Target, an NYN domain-containing protein from Actinomycetota: MTTDTTVLLDADTVAGWRRSTPSLEQLHSAIEDLRRQHPDVEVAVVADPSLKWALPSGEQQRFEDDIVSRTVVCAPAGTRDGHGAWIAAVAAAAGAGGRRVVVVTDRAVLDLPIARLGRNGDRFSFDLAGAAPLSPDAIRDSGSSRHHRGRR

Starting design, a 73-residue minibinder: MSKFQRRIYKKHPNVFRRMKRWAVENGLFTGKEVDKIAELLLEGIEKYNIDPSDESAESMMGLLIMILAAGKQ

Computed backbone of the complex, before any changes:
């Protein structure tokens, strides 16, 4: 593992992982777990602006604070494809510039290294070393990830 | 630059100028390096067929600059 890797977290995927209502606390817990497991990576977090309104009302101010502090970067409202294409464009540009980016997302994003989010006991797990571009079959299998987490 | 890339670049002249100034003033990159970074972003924007707002272009450029600056560490 090298210091030249950035892990780019799709906040909608992480906050909503195995939940009907997304949780900012879950997002923060997953970030903490990522940093403990991979202390040498840089972590970036991106969100669809609609995430705020899906969060419980008690978490909405902290979400805005995360935006102000740059803990979370929002795509602007009204993006037709959501922030998946936005994430992909930045990650591809970074790769072309010599910086490895691994993306944690359930969106249909092709040609990028995608790490699966998992759970080991109480802690999130991130398979960064095995990340590879998703195959069309992996994207279509089950249909559970992109249909449940990213409205388009 | 392709025709698409030039169109996006020209739609957001204040964004690219402001982000270049910011990166140079903070010692992150030279002006020539920021020009190359902007080209990389425009290629990514084209690949994924994005029509960004000023806010989106600024956010993408800012994030990209920070990611690439970390690689220089």
């Amino acid at each position: 593992m090298t210091t030249d890797t950035t892990v780019l977290l799709d906040a909608d995927t992480v906050a909503g992982w195995r939940r009907s209502t997304p949780s900012l606390e879950q997002l923060h817990s997953a970030i903490e777990d990522l940093r403990r497991q991979h202390p040498d990576v840089e972590v970036a977090v991106v969100a669809d602006p609609s995430l705020k309104w899906a969060l419980p009302s008690g978490e909405q101010q902290r979400f805005e604070d995360d935006i102000v502090s740059r803990t979370v970067v929002c795509a602007p409202a009204g993006t037709r494809d959501g922030h998946g294409a936005w994430i992909a464009a930045v990650a591809a540009a970074a790769g072309a510039g010599g910086r490895r980016v691994v993306v944690v997302t359930d969106r249909a994003v092709l040609d990028l290294p995608i790490a699966r989010l998992g759970r080991n006991g109480d802690r999130f797990s991130f398979d960064l070393a095995g990340a590879a571009p998703l195959s069309p079959d992996a994207i279509r299998d089950s249909g559970s990830s992109r249909h449940h987490r990213g409205r388009r | 630059m392709s025709k698409f890339q030039r169109r996006i670049y020209k739609k957001h002249p204040n964004v690219f100028r402001r982000m270049k100034r910011w990166a140079v003033e903070n010692g992150l990159f030279t002006g020539k390096e920021v020009d190359k970074i902007a080209e990389l972003l425009l290629e990514g924007i084209e690949k994924y067929n994005i029509d960004p707002s000023d806010e989106s272009a600024e956010s993408m450029m800012g994030l990209l600059i920070m990611i690439l600056a970390a690689g220089k560490q």

The site centred on a target helix rich in small hydrophobic residues, running through Ala85, Trp86, Ala88, Ala89, Val90, Ala93, Ala94 and Gly97, with neighbouring strands and loops at its edges. The binder covered it with its third and fourth helices and the loop between them. All structures and outcomes here were computed, and reflect a model's reading of the interface rather than an experiment. Each mutant was made from, and compared with, the reference, meaning the best design up to that point.

The first mutant, I50L, scored level with the reference and was not retained. Ile50, in the binder's loop, had rested on target Ala85; leucine kept that contact and reached Asp81, while binder Leu68 lost touch with Ala94. The two isomers appeared to serve equally well here.

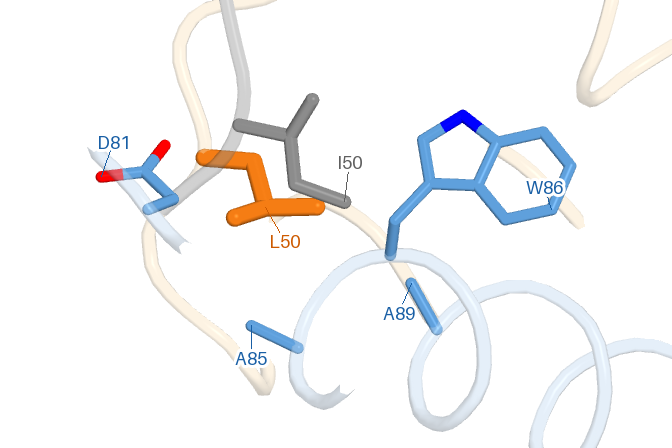
I50L beside target Asp81 and Ala85, with the old side chain in gray, the new in orange and target residues in blue. Each close-up shows one of several predicted models, with close polar atoms joined by dashes; the text goes by what most predictions agree on, which may be fewer bonds.

Y48L left predicted binding essentially unchanged. Tyr48, in the binder's third helix, had lain over target Ala88 and Ala89 and hydrogen-bonded to the Leu110 backbone. Leucine covered both alanines without that bond, suggesting that the hydroxyl was dispensable. Tyrosine stayed.

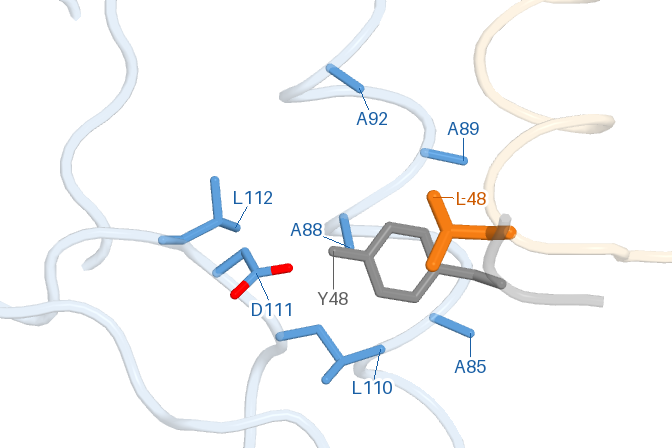
Y48L with target Ala88, Ala89 and Leu110.

L41W/Y48W/L64M scored far below the reference. Binder Trp48 spread onto target Ala85 and Leu110 but lost the hydrogen bond, Met64 kept leucine's contacts with Ala93 and Ala94, and Trp41 only grazed the target. Binder Leu40 lost its contact with Ala93. The added bulk may have disturbed the fit, though no single substitution could be blamed.

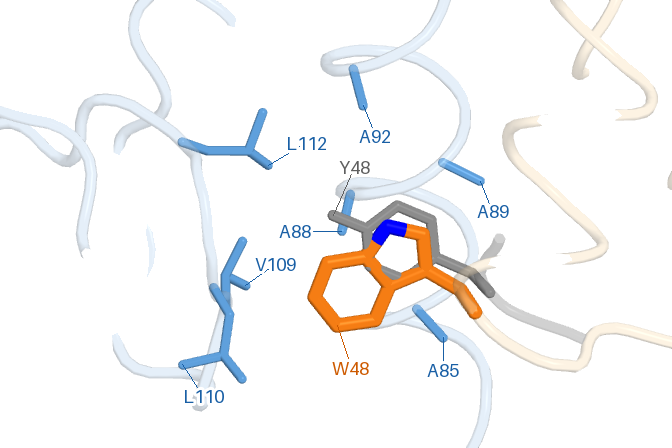
Y48W with target Ala85, Ala88, Ala89 and Leu110.

With L41I/Y48K/L64I, predicted binding was much weaker. Binder Ile41 remained peripheral, Ile64 shifted from target Ala94 towards Val90, and Lys48 lay on Ala88 and Ala89 without the hydrogen bond. A charge on this nonpolar patch was one plausible cost, inseparable from the other changes.

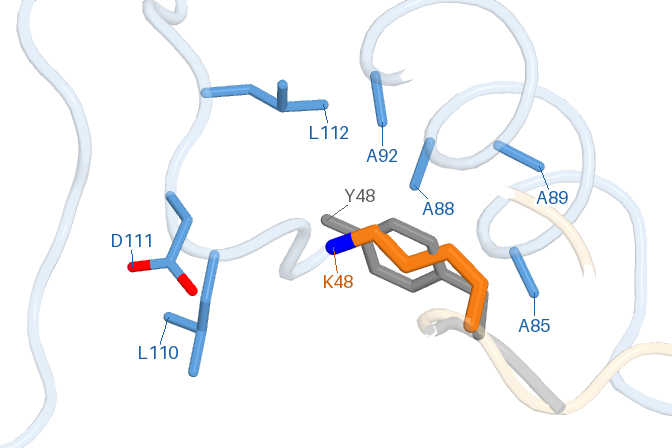
Y48K with target Ala88, Ala89 and Leu110.

M60Q fell far below the reference. Met60, in the binder's fourth helix, had nestled against target Trp86 and Val90, whereas the mutant could not be placed reliably. Glutamine is similar in length, so the likely problem was burying a polar amide against hydrophobic side chains.

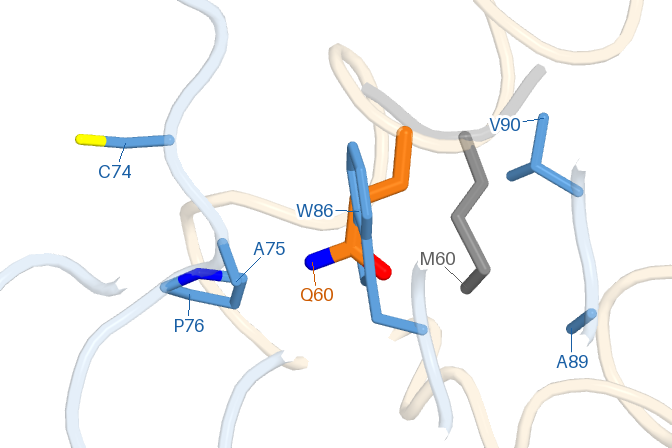
M60Q, superimposed on the earlier design's pose, near target Trp86 and Val90.

Predicted binding was also far weaker for S53D/L63K/I67G, which had no dependable binding mode. Binder Ser53 had only brushed target Pro76, but Leu63 had packed against Trp86 and Val90, and Ile67 against Thr6 and Arg99. Charging one hydrophobic position and stripping the side chain from another probably undermined the fourth helix's contact face.

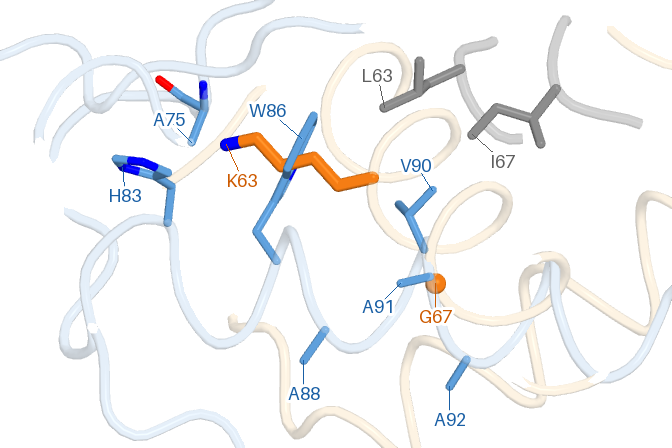
L63K and I67G, superimposed on the earlier design's pose, with target Trp86 and Val90.

I50Q scored far lower than the reference. The contact with target Ala85 gave way to an uncertain placement of the whole binder. Since leucine had been tolerated, this loop position seemed to need a nonpolar side chain.

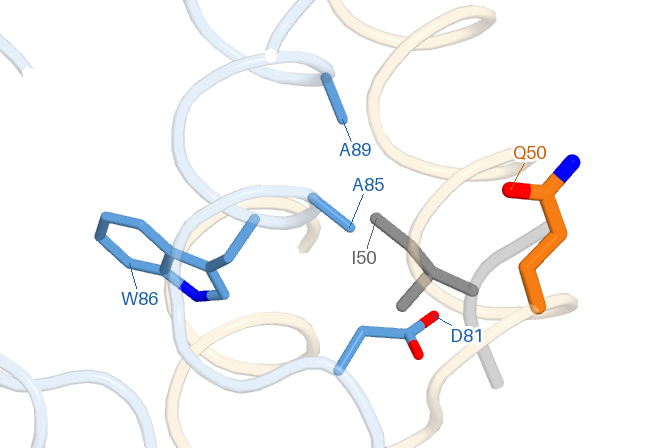
I50Q, superimposed on the earlier design's pose, near target Ala85.

L64F sharply weakened predicted binding. Phenylalanine kept leucine's contacts with target Ala93 and Ala94 and added Val90. Some contacts formed elsewhere, but binder Leu40 left Ala93, Leu68 left Ala94 and Tyr48 lost its hydrogen bond. Together with the methionine and isoleucine mutants, this suggested that leucine's particular shape suited the shallow surface.

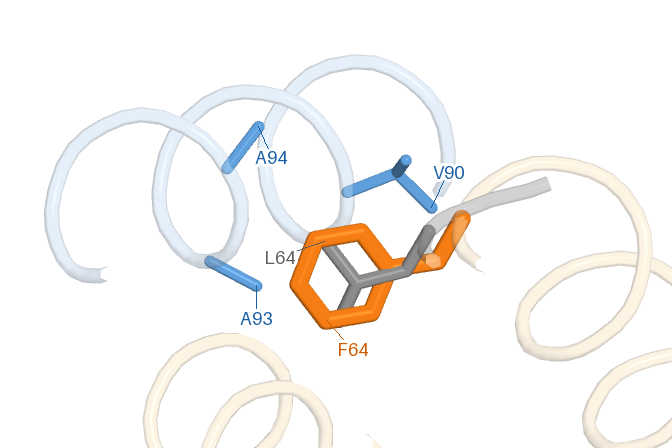
L64F against target Val90, Ala93 and Ala94.

I50N/S59P/A70E came out far below the reference, without a trustworthy pose. In the binder, it made the Ala85 contact polar, put proline into the fourth helix, and replaced an alanine touching target Glu42 with a like charge. Any of these could have contributed.

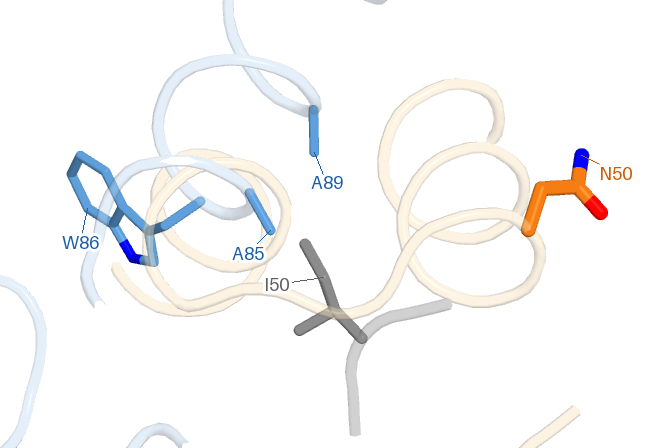
I50N, superimposed on the earlier design's pose, near target Ala85.

S53D alone scored about the same as the reference and was set aside. The binder's serine had hardly reached target Pro76, and aspartate made no lasting contact. Several contacts shifted elsewhere, including loss of the Tyr48 hydrogen bond. The result pointed to L63K, I67G or both as the damaging part of the earlier triple mutant.

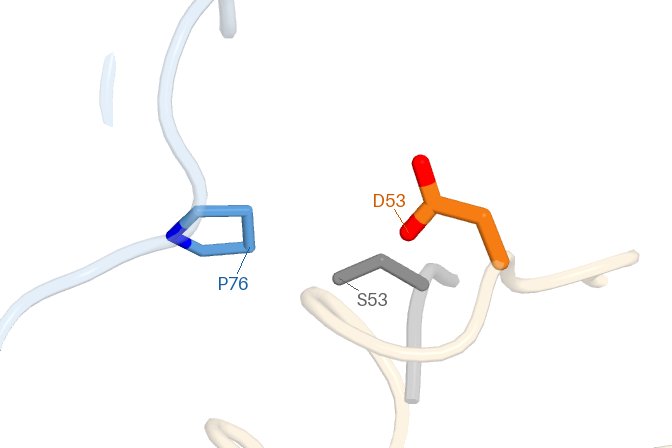
S53D near target Pro76.

For E55M, predicted binding was far weaker. Binder Glu55 had leaned on target Pro76, and the mutant had no well-defined pose. That contact did not explain the loss, although glutamate may have helped stabilize the beginning of the fourth helix.

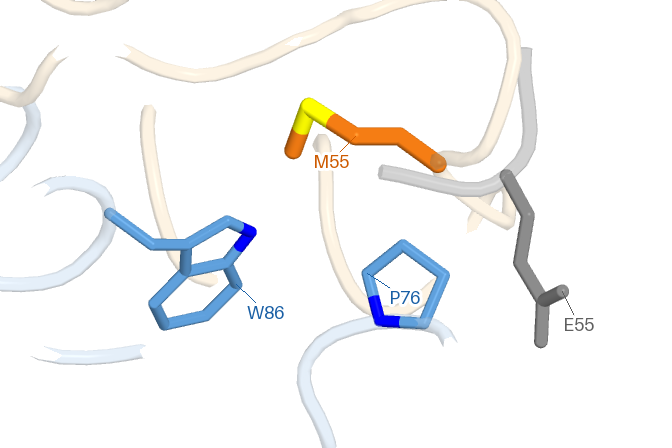
E55M, superimposed on the earlier design's pose, near target Pro76 and Trp86.

L40R made no appreciable difference to predicted binding, and the binder kept Leu40. Arginine lay against target Ala93 and Ala96 just as leucine had, presumably using its aliphatic stem while its charge stayed in solvent.

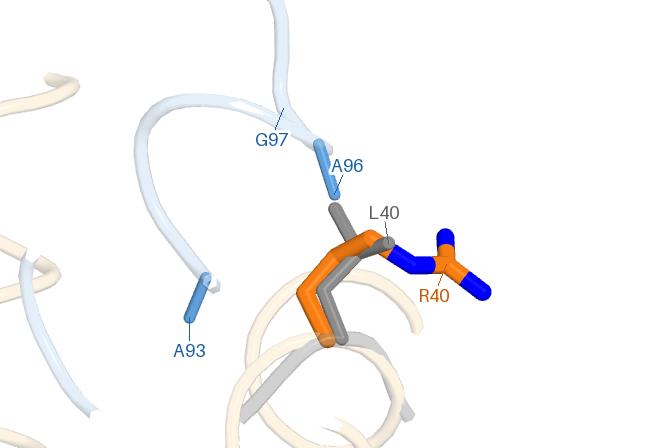
L40R beside target Ala93 and Ala96.

L41G/I45A/L63M scored below the reference. Binder Met63 retained target Trp86 and Val90 and extended to Leu8 and Val73, while Tyr48 lost its hydrogen bond. Leu41 and Ile45 had made only marginal target contacts, so shrinking them may have loosened the binder's own core, but the effects were not separated.

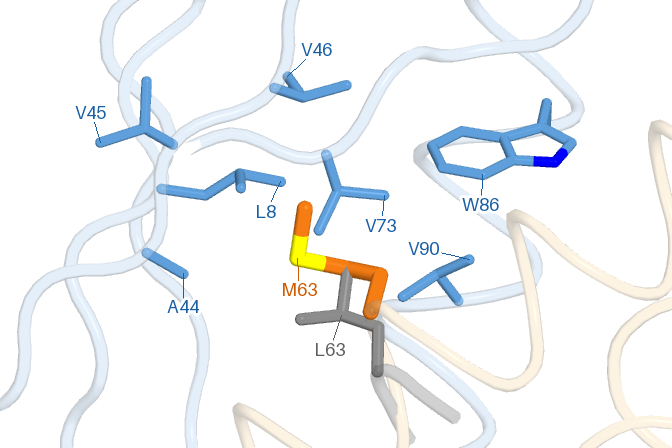
L63M among target Leu8, Val73, Trp86 and Val90.

S59E scored above the reference and took its place. Ser59, in the binder's fourth helix, had scarcely reached target Cys74 and Trp86. Glutamate packed against Pro76, a contact that binder Ser56 gave up. No salt bridge appeared, so the gain probably came from the longer side chain or its greater helix propensity.

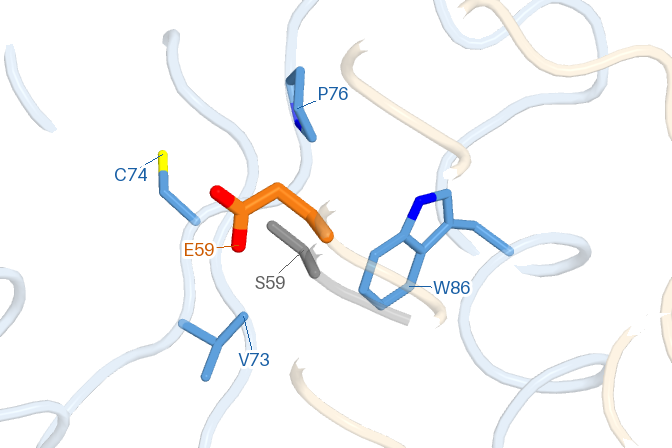
S59E near target Cys74, Pro76 and Trp86.

On this new background, S56Y/L64I/I67V gave much weaker predicted binding. Binder Ser56 had hydrogen-bonded to target Thr79 and Trp86; tyrosine instead bonded to the Gly82 backbone and packed on Trp86. Ile64 added Val90, while the shorter Val67 kept Thr6 but lost Arg99. The cause could not be assigned, although every mutant replacing Leu64 had fared poorly.

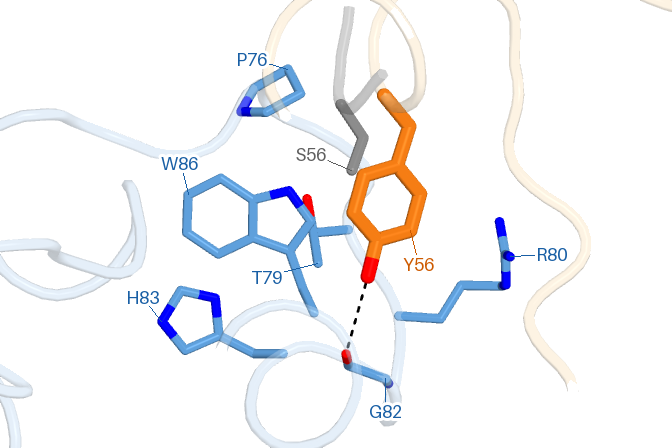
S56Y with target Thr79, Gly82 and Trp86.

Predicted binding was stronger for K47R/I50L/Q73R, which became the reference, with S59E retained. Binder Arg47 preserved lysine's salt bridge to target Asp111, and Leu50 stayed on Ala85. At the binder's C-terminus, Gln73 had only skimmed Thr3, whereas arginine formed a salt bridge with Glu42. Arginines thus met acidic residues on both flanks of the site, though the gain belonged to the three substitutions together.

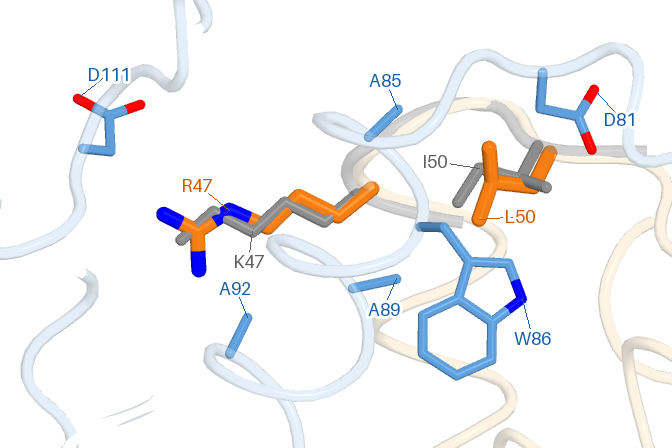
I50L and K47R with target Ala85 and Asp111.

Y48I scored below this reference. Isoleucine covered target Ala88 and Ala89 and added Ala85, but lost the bond to the Leu110 backbone. Leucine had lost that bond without penalty, so isoleucine's β-branching, less suited to a helix, or the changed background was a likelier explanation.

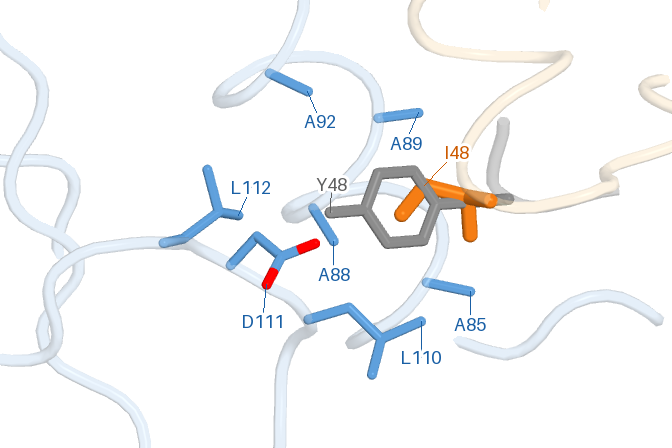
Y48I with target Ala85, Ala88, Ala89 and Leu110.

The reversion R73Q scored on a par with the reference, which kept Arg73. The salt bridge to target Glu42 disappeared and glutamine found no stable partner. That bridge therefore seemed to contribute little, leaving K47R, perhaps together with I50L, as the more probable source of the earlier gain.

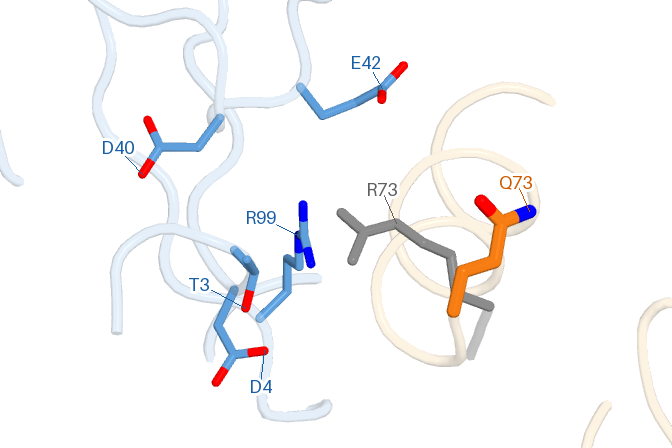
R73Q near target Thr3 and Glu42.

The best design carried K47R/I50L/S59E/Q73R. It scored far above the starting design, and its interface was predicted with confidence.

Final design: MSKFQRRIYKKHPNVFRRMKRWAVENGLFTGKEVDKIAELLLEGIERYNLDPSDESAEEMMGLLIMILAAGKR

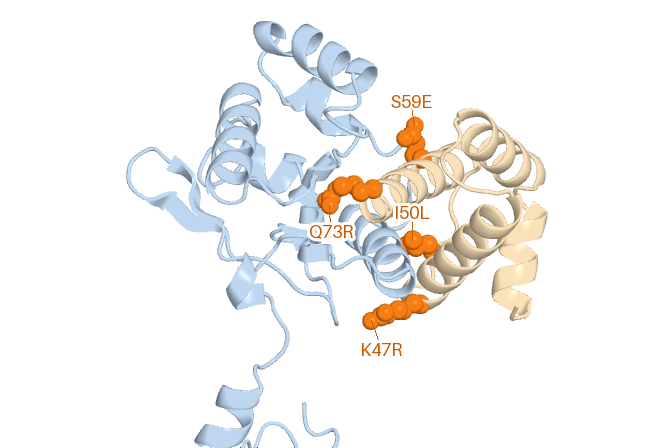
The final complex, with the target in pale blue, the binder in pale orange and the side chains that differ from the start as orange spheres.

Overall, the predictions favored a binder that covered the target's alanine-rich helix with medium-sized hydrophobic side chains. Binder Met60 and Leu63 met target Trp86 and Val90, Leu64 and Leu68 lay along Ala93, Ala94 and Gly97, and Ile67 reached Thr6 and Arg99. Position 50 suited leucine or isoleucine over Ala85, and position 48 tyrosine or leucine over Ala88 and Ala89. Around this core, the preferred residues were glutamate at 59 against Pro76, a small hydrogen-bonding serine at 56 beside Trp86, and a basic residue, probably best arginine, at 47 facing Asp111. Binder positions 40, 53 and 73 tolerated the alternatives tried.

The clearest things to avoid were polar side chains at binder positions 50 and 60, an aromatic ring at 64, methionine in place of Glu55 and isoleucine at 48. Combined substitutions also argued against a charge at 63 or truncation at 67. Extra contacts alone did not ensure stronger predicted binding, and the favored designs kept the character and fit of the hydrophobic core while adjusting its polar rim.